# Side-chain requirements of a minibinder against PaaI

The target was the bacterial aromatic compound degradation protein PaaI.

Target sequence: MTDKDLTAFIHERMPLCATLGMRAIKLAADEVVFTLDWAPGLCTSGGMIHGGTVMALADAAGGAAAFANLPEGASGTSTIESKTNFLGAVREGTVSARAKPLHVGGSTIVIETELRNDAGKLIAKVTQTQTVLRPRT

Starting minibinder: GEELAEWLLKKVKKHMKREGLEGPAAFDTAMRIYILYQKAVKEAEKKGISDEELEKRMDKIAEKEIKKLKQ

Structure prediction before any mutation:
Amino acid sequence: MTDKDLTAFIHERMPLCATLGMRAIKLAADEVVFTLDWAPGLCTSGGMIHGGTVMALADAAGGAAAFANLPEGASGTSTIESKTNFLGAVREGTVSARAKPLHVGGSTIVIETELRNDAGKLIAKVTQTQTVLRPRT
Amino acid sequence: GEELAEWLLKKVKKHMKREGLEGPAAFDTAMRIYILYQKAVKEAEKKGISDEELEKRMDKIAEKEIKKLKQ
């Protein structure tokens, strides 16, 4: 499994991923897959993964997906908007975030991320808009 | 597969280390090279490009991206 090598790579680029214990499973232009295991420190008082944790996982996967789709001459991305629909709770196991480009333009990249539990049930869906950053002249 | 991804990432890390480009400041370049390597492998499979020619193309990709970082 290459996830240890990809995970270390992403942790250096996005330290929040290390802090929250995210793993990188796939990093490609057409799809990015990150995972996060249930842990007590990531939960609400009710023992389900916190909505903010879910949002952070999707933001990391979506940010990486946008970066993987940067056009020539771009220096990076910045998130303009992120909308999350919470569709299910996670009380154990692993959450996967699968981020895919919905639109790739010269100035704007839109990423759609599906988050699923171990049974494959959709527990959240995120759409985020990234602006393309370019060096100032 | 997963073995291919590991091999590609290892080659990226080796290039960056050889050039003395380690740590946080070089990670965006390394990630871009890794993405471009994946595209090059996919194209080589489609076109029947030899392993030797693919490696030359990958070396050129790394050289170009590292050059941008140093500018």
């Amino acid at each position: 499994m290459t996830d240890k090598d990809l995970t270390a790579f992403i942790h250096e680029r996005m330290p929040l991923c290390a802090t929250l214990g995210m793993r990188a499973i796939k990093l490609a232009a057409d799809e990015v897959v990150f995972t996060l295991d249930w842990a007590p420190g990531l939960c609400t008082s009710g023992g389900m993964i916190h909505g903010g944790t879910v949002m952070a996982l999707a933001d990391a996967a979506g940010g990486a997906a946008a970066f993987a789709n940067l056009p020539e001459g771009a220096s990076g991305t910045s998130t303009i908007e992120s909308k999350t629909n919470f569709l299910g709770a996670v009380r154990e196991g692993t959450v996967s975030a699968r981020a895919k480009p919905l639109h790739v333009g010269g100035s704007t990249i839109v990423i759609e991320t599906e988050l699923r539990n171990d049974a494959g049930k959709l527990i959240a869906k995120v759409t985020q808009t990234q602006t393309v950053l370019r060096p100032r002249t | 597969g997963e073995e291919l991804a590991e091999w590609l990432l290892k080659k990226v890390k080796k290039h960056m280390k050889r050039e003395g480009l380690e740590g946080p400041a070089a990670f965006d370049t390394a990630m871009r090279i890794y993405i471009l390597y994946q595209k090059a492998v996919k194209e080589a499979e489609k076109k029947g490009i030899s392993d030797e020619e693919l490696e030359k193309r990958m070396d050129k990709i790394a050289e170009k991206e590292i050059k941008k970082l140093k500018q």

All effects on binding described here, and the structures behind them, were predicted computationally rather than measured.

## Helix 1 and the surface around target Phe9

The first variant was L9R+K68D. Binder Leu9, in helix 1, had rested against target Asp5, Leu6 and Phe9, while Lys68, in helix 3, formed a salt bridge with target Glu72. The calculation disfavored the pair, and the starting design remained the current lead. Arg9 left target Phe9 and hydrogen-bonded to the Met1 backbone, while Asp68 found no lasting partner. Either the lost hydrophobic contact or the charge reversal could have been responsible.

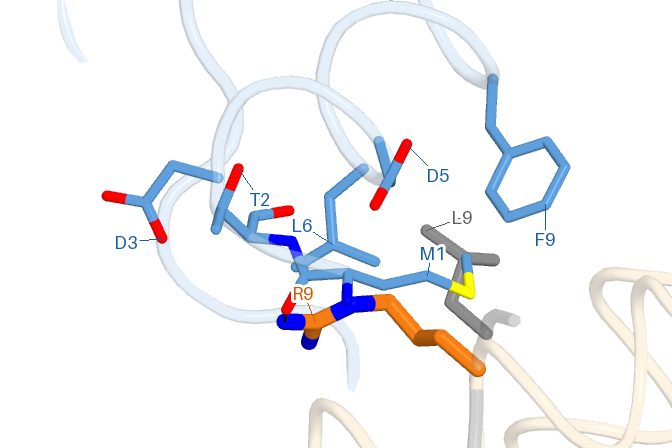
L9R is shown with the old side chain in gray, the new one in orange, and target residues including Met1, Leu6 and Phe9 in blue. The close-ups each come from a single predicted structure, whose polar contacts are dashed; the text goes by what most predictions agree on, which may be fewer bonds.

M31F replaced a helix 2 methionine lying against target Phe9, Leu27 and Phe67. The score was essentially unchanged, and the substitution was not kept. The ring preserved these contacts and reached target Ala64, suggesting that either hydrophobic side chain suited the pocket.

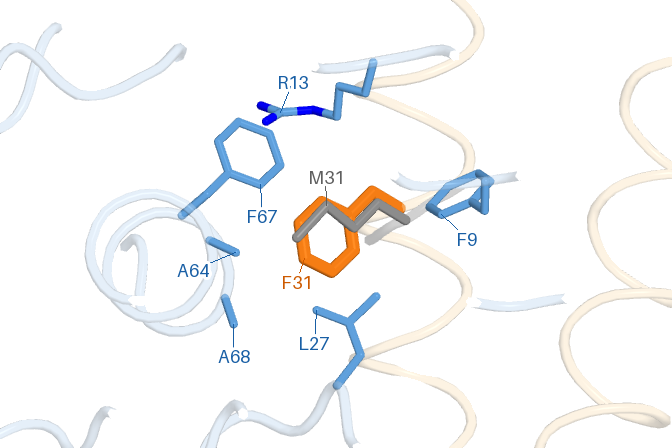
M31F is shown among target Phe9, Leu27, Ala64 and Phe67.

Binder Phe27, which touched target Glu12 and Arg13, was changed in F27K. The calculation had no preference, so the current lead stood. Lys27 kept both neighbors and hydrogen-bonded to the Glu12 backbone, a gain perhaps offset by the loss of the salt bridge between binder Lys13 and target Asp5.

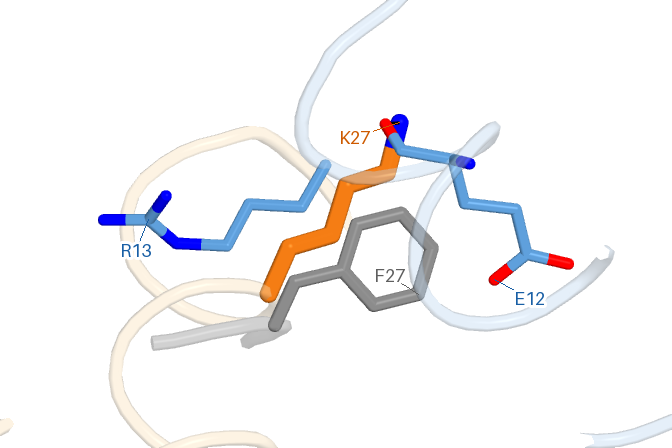
F27K is shown beside target Glu12 and Arg13.

M31R put arginine where methionine had met target Phe9, Leu27 and Phe67. This variant was far inferior by the score and was discarded. It could not be placed reliably on the target, probably because burying a charge among nonpolar side chains is costly.

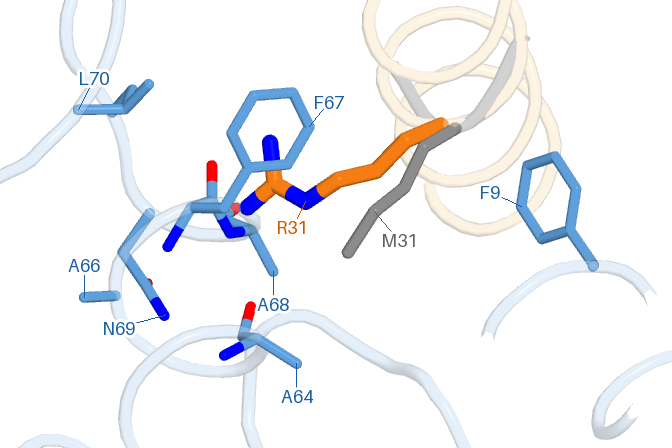
M31R is overlaid on the earlier design's pose, near target Phe9, Ala64 and Phe67.

E6D shortened a helix 1 glutamate that lay near the like charge of target Asp5. It scored level with the current lead and was not adopted. Asp6, still acidic, only grazed target Thr2 and apparently contributed little.

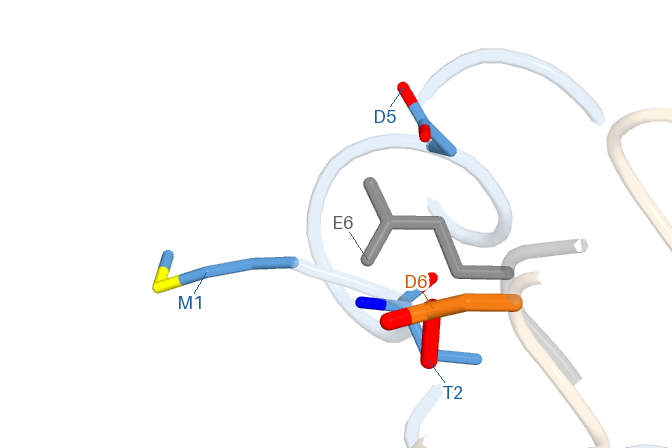
E6D is shown with target Met1, Thr2 and Asp5.

## Helix 2 against target Leu27 and Ala64

M31Y+E65K altered both the methionine in the target's Phe9, Leu27 and Phe67 pocket and a helix 3 glutamate with no stable target contact. Favored by the calculation, it became the current lead. Tyr31 retained the pocket contacts and hydrogen-bonded to the backbone of target Ala64, while Lys65 formed a salt bridge with target Glu72. Binder Arg32 and Tyr34 also gained hydrogen bonds to the target backbone, at Ala74 and Leu27 respectively. Tyrosine plausibly supplied a polar anchor that phenylalanine lacked, although this variant could not separate the two substitutions.

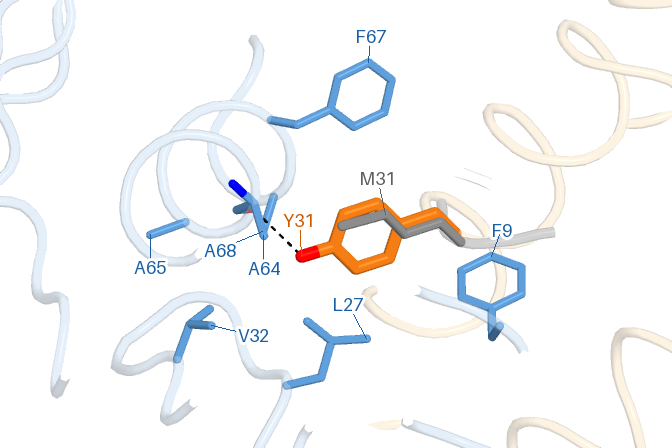
M31Y is shown among target Phe9, Leu27, Ala64 and Phe67.

Y34V removed the helix 2 tyrosine that leaned on target Leu27 and bonded to its backbone. The result was inferior by the score and was set aside. Val34 made no persistent contact, presumably being too short to span the gap.

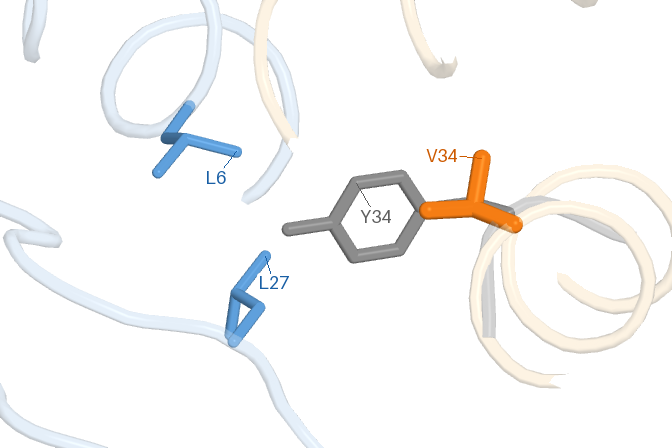
Y34V is shown with target Leu6 and Leu27.

Y34E exchanged the same partner of target Leu27 for glutamate. The calculation strongly disfavored it, and tyrosine stayed. Glu34 merely brushed target Met1, and binder Leu9 lost its hold on target Leu6 and Phe9. A carboxylate beside this hydrophobic surface seemed more disruptive than a small nonpolar group.

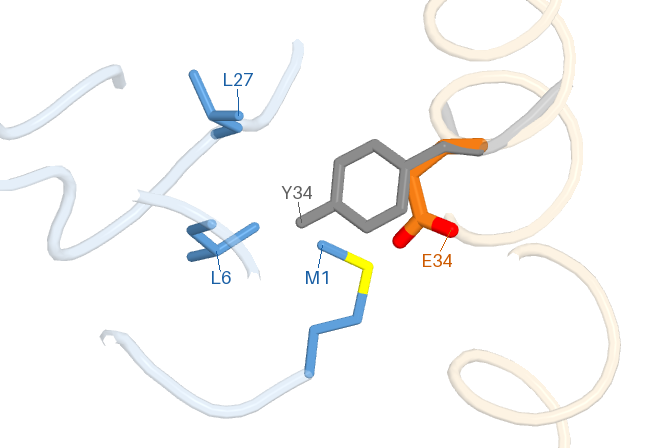
Y34E is shown with target Met1, Leu6 and Leu27.

F27K+Y31M replaced the phenylalanine next to target Glu12 together with the pocket tyrosine bonded to target Ala64. The combination proved inferior by the score and was dropped. Lys27 bonded to the target's Glu12 backbone, while Met31 filled the pocket without a hydrogen bond. The missing hydroxyl was a plausible cause, though the substitutions were confounded.

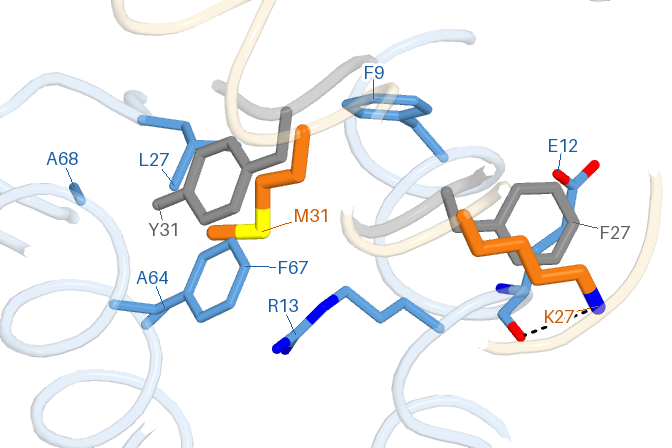
F27K+Y31M is shown with target Phe9, Glu12, Arg13, Leu27, Ala64 and Phe67.

## The target's amino-terminal region

E2H changed a helix 1 glutamate that only skimmed target Thr2. The calculation was indifferent, and Glu2 was retained. His2 hydrogen-bonded to the backbone of target Ile25, but such a peripheral bond may offer little over one to water.

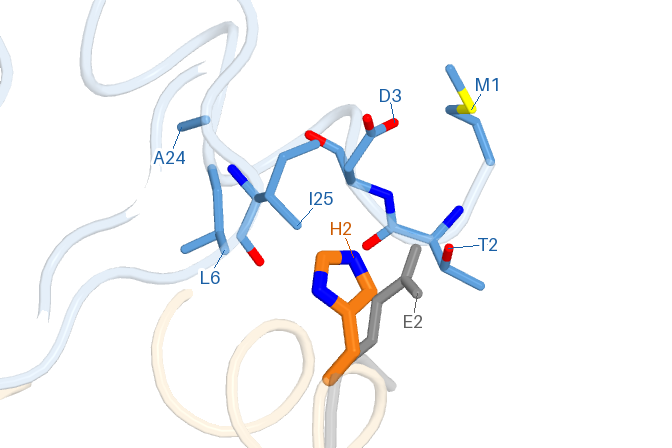
E2H is shown near target Thr2 and Ile25.

F27K was then made alone in the current lead, where Phe27 contacted target Glu12. The variant was superior by the score and was carried forward. Lys27 bonded to the Glu12 backbone and lay along target Arg13, as a flexible chain with a polar tip can, although binder Tyr34 lost its backbone hydrogen bond. Since F27K had been neutral in the starting design, its value apparently depended on context. The new lead also differed from the F27K+Y31M variant only at position 31, isolating the advantage of tyrosine over methionine.

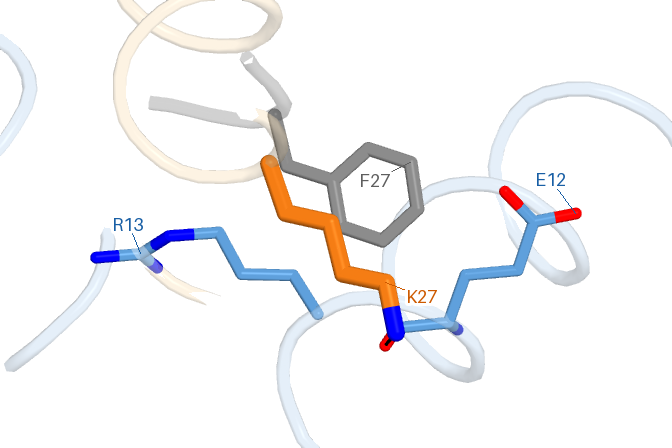
F27K is shown with target Glu12 and Arg13.

A30F enlarged a helix 2 alanine facing target Phe9. The calculation favored the substitution, which entered the current lead. Phe30 kept the same partner, probably covering more of its ring. Elsewhere, binder Lys13 gained a salt bridge with target Glu12 and binder Tyr34 reached target Met1, while binder Leu9 withdrew from target Asp5 and Leu6. Binder Glu6 also no longer lay near that aspartate, so some of the benefit may have been indirect.

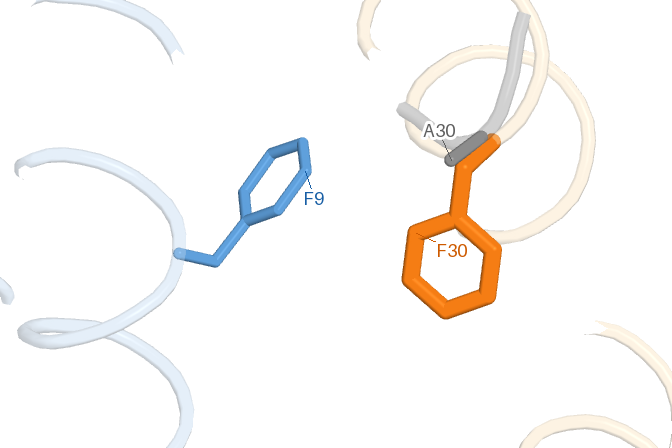
A30F is shown opposite target Phe9.

Y34W replaced a tyrosine that now touched target Met1, Leu6 and Leu27 and again bonded to the Leu27 backbone. By the score, tryptophan was inferior, and it was not kept. It met the same residues without the hydrogen bond, and binder Lys27 lost its bond to target Glu12. Taken with valine and glutamate, this suggested that the site rewarded a ring bearing a well-placed hydroxyl.

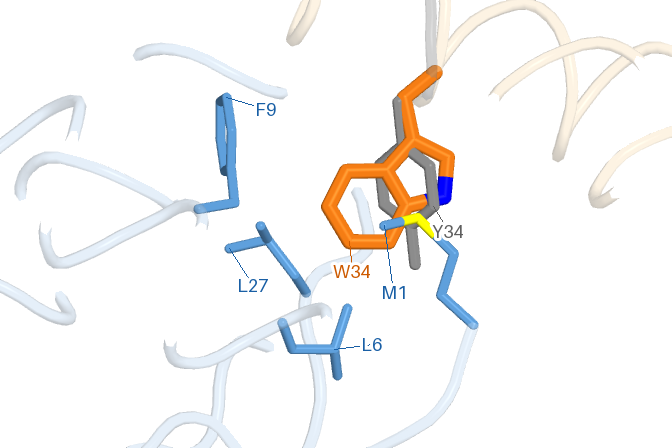
Y34W is shown among target Met1, Leu6, Phe9 and Leu27.

## The charged rim and the adjoining pocket

K27Q removed the charge from the lysine that bonded to the target's Glu12 backbone and adjoined Arg13. It was heavily disfavored by the calculation, leaving the current lead in place. Gln27 touched both residues but lacked the hydrogen bond, and the salt bridge from binder Lys13 to target Glu12 disappeared. Weaker engagement of Glu12 may have contributed, but it did not fully explain so large a penalty, since the earlier Phe27 designs lacked these interactions too.

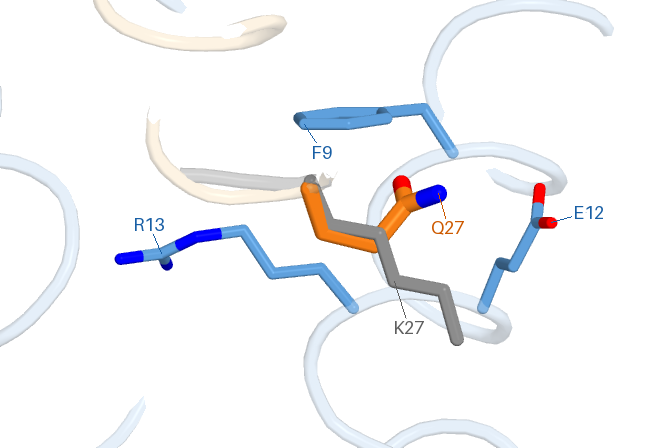
K27Q is shown with target Phe9, Glu12 and Arg13.

K68R exchanged a helix 3 lysine paired with target Glu72. The score hardly moved, and lysine was retained. Arg68 formed the same salt bridge, implying that either cation could serve.

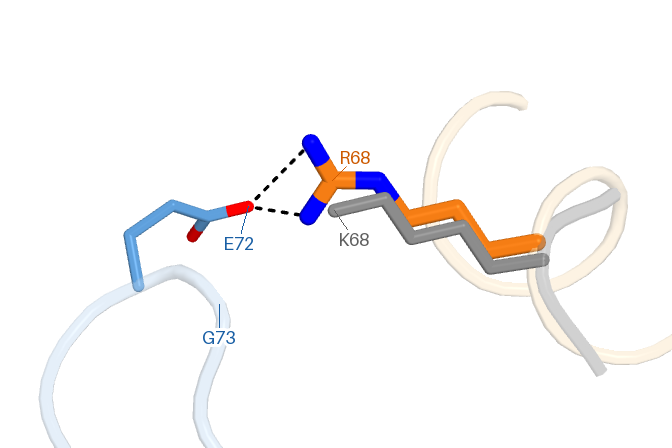
K68R is shown beside target Glu72 and Gly73.

D28E lengthened the helix 2 aspartate that formed a salt bridge with target Arg13 and abutted Phe67. The variant was markedly inferior by the score and was rejected. Glu28 preserved both contacts, but the binder shifted, and its Lys13 and Lys27 lost their polar links to target Glu12. Accommodating the extra methylene probably displaced the neighboring interactions.

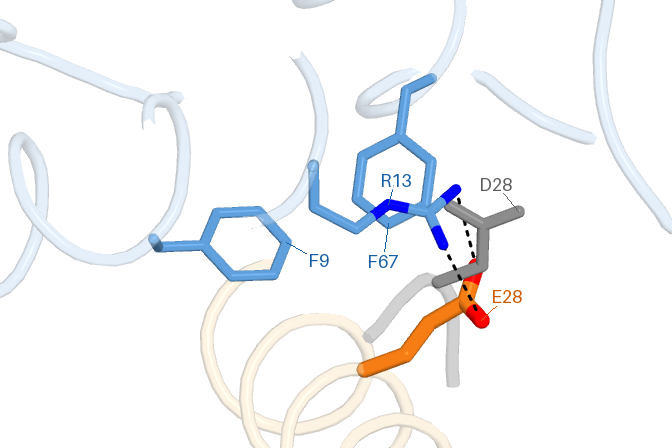
D28E is shown with target Phe9, Arg13 and Phe67.

W7R+Y31M changed a helix 1 tryptophan with no consistent target contact, along with the tyrosine that bonded to target Ala64 amid Phe9, Arg13, Leu27 and Phe67. The calculation disfavored the pair, and neither was adopted. Arg7 likewise found no partner, while Met31 lost target Ala64 and Arg13 and touched Met1 and Leu6 instead. Binder Lys27 gave up its backbone bond and replaced Lys13 in the salt bridge with target Glu12. The result fitted the preference for Tyr31, although an effect of W7R could not be excluded.

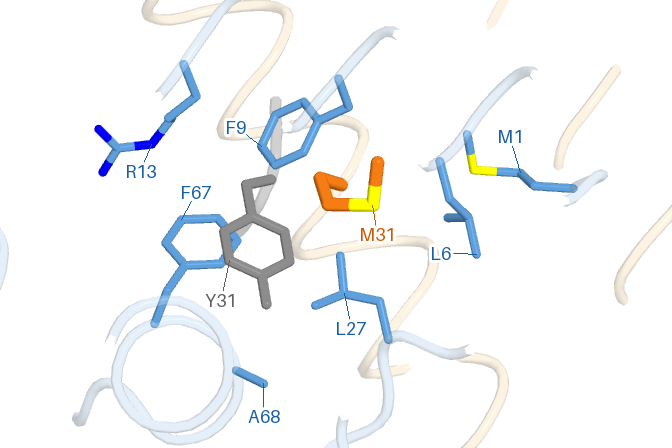
Y31M is shown among target Met1, Leu6, Phe9, Leu27 and Phe67.

## The assembled interface

The best design carried F27K+A30F+M31Y+E65K. It was far superior to the starting design by the score, and its interface was predicted with confidence.

Final sequence: GEELAEWLLKKVKKHMKREGLEGPAAKDTFYRIYILYQKAVKEAEKKGISDEELEKRMDKIAEKKIKKLKQ

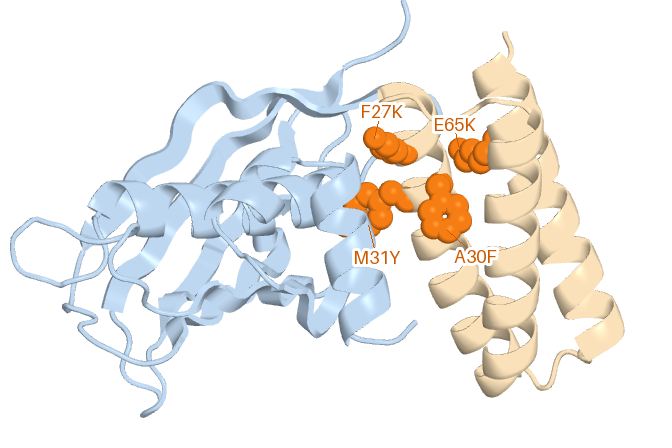
The final complex is shown with the target in pale blue, the binder in pale orange and the substituted side chains as orange spheres.

The predictions favored an interface carried by binder helix 2, with aromatic rings covering the target's hydrophobic surface. Phe30 met target Phe9, while Tyr31 and Tyr34 combined nonpolar contact with hydrogen bonds to the target backbone at Ala64 and Leu27. Binder Arg32 and Gln38 added backbone bonds and Ile35 added nonpolar contact, although none of them was varied.

At the rim, the predictions favored lysine at binder position 27, beside target Glu12, and the short acid Asp28 opposite target Arg13. Binder Lys13 also paired with target Glu12, and Lys64, Lys65 and Lys68 of helix 3 with target Glu72; arginine served equally at position 68. The calculations argued against arginine or a return to methionine at binder position 31, a small, acidic or bulkier residue at 34, glutamine at 27 and a longer acid at 28.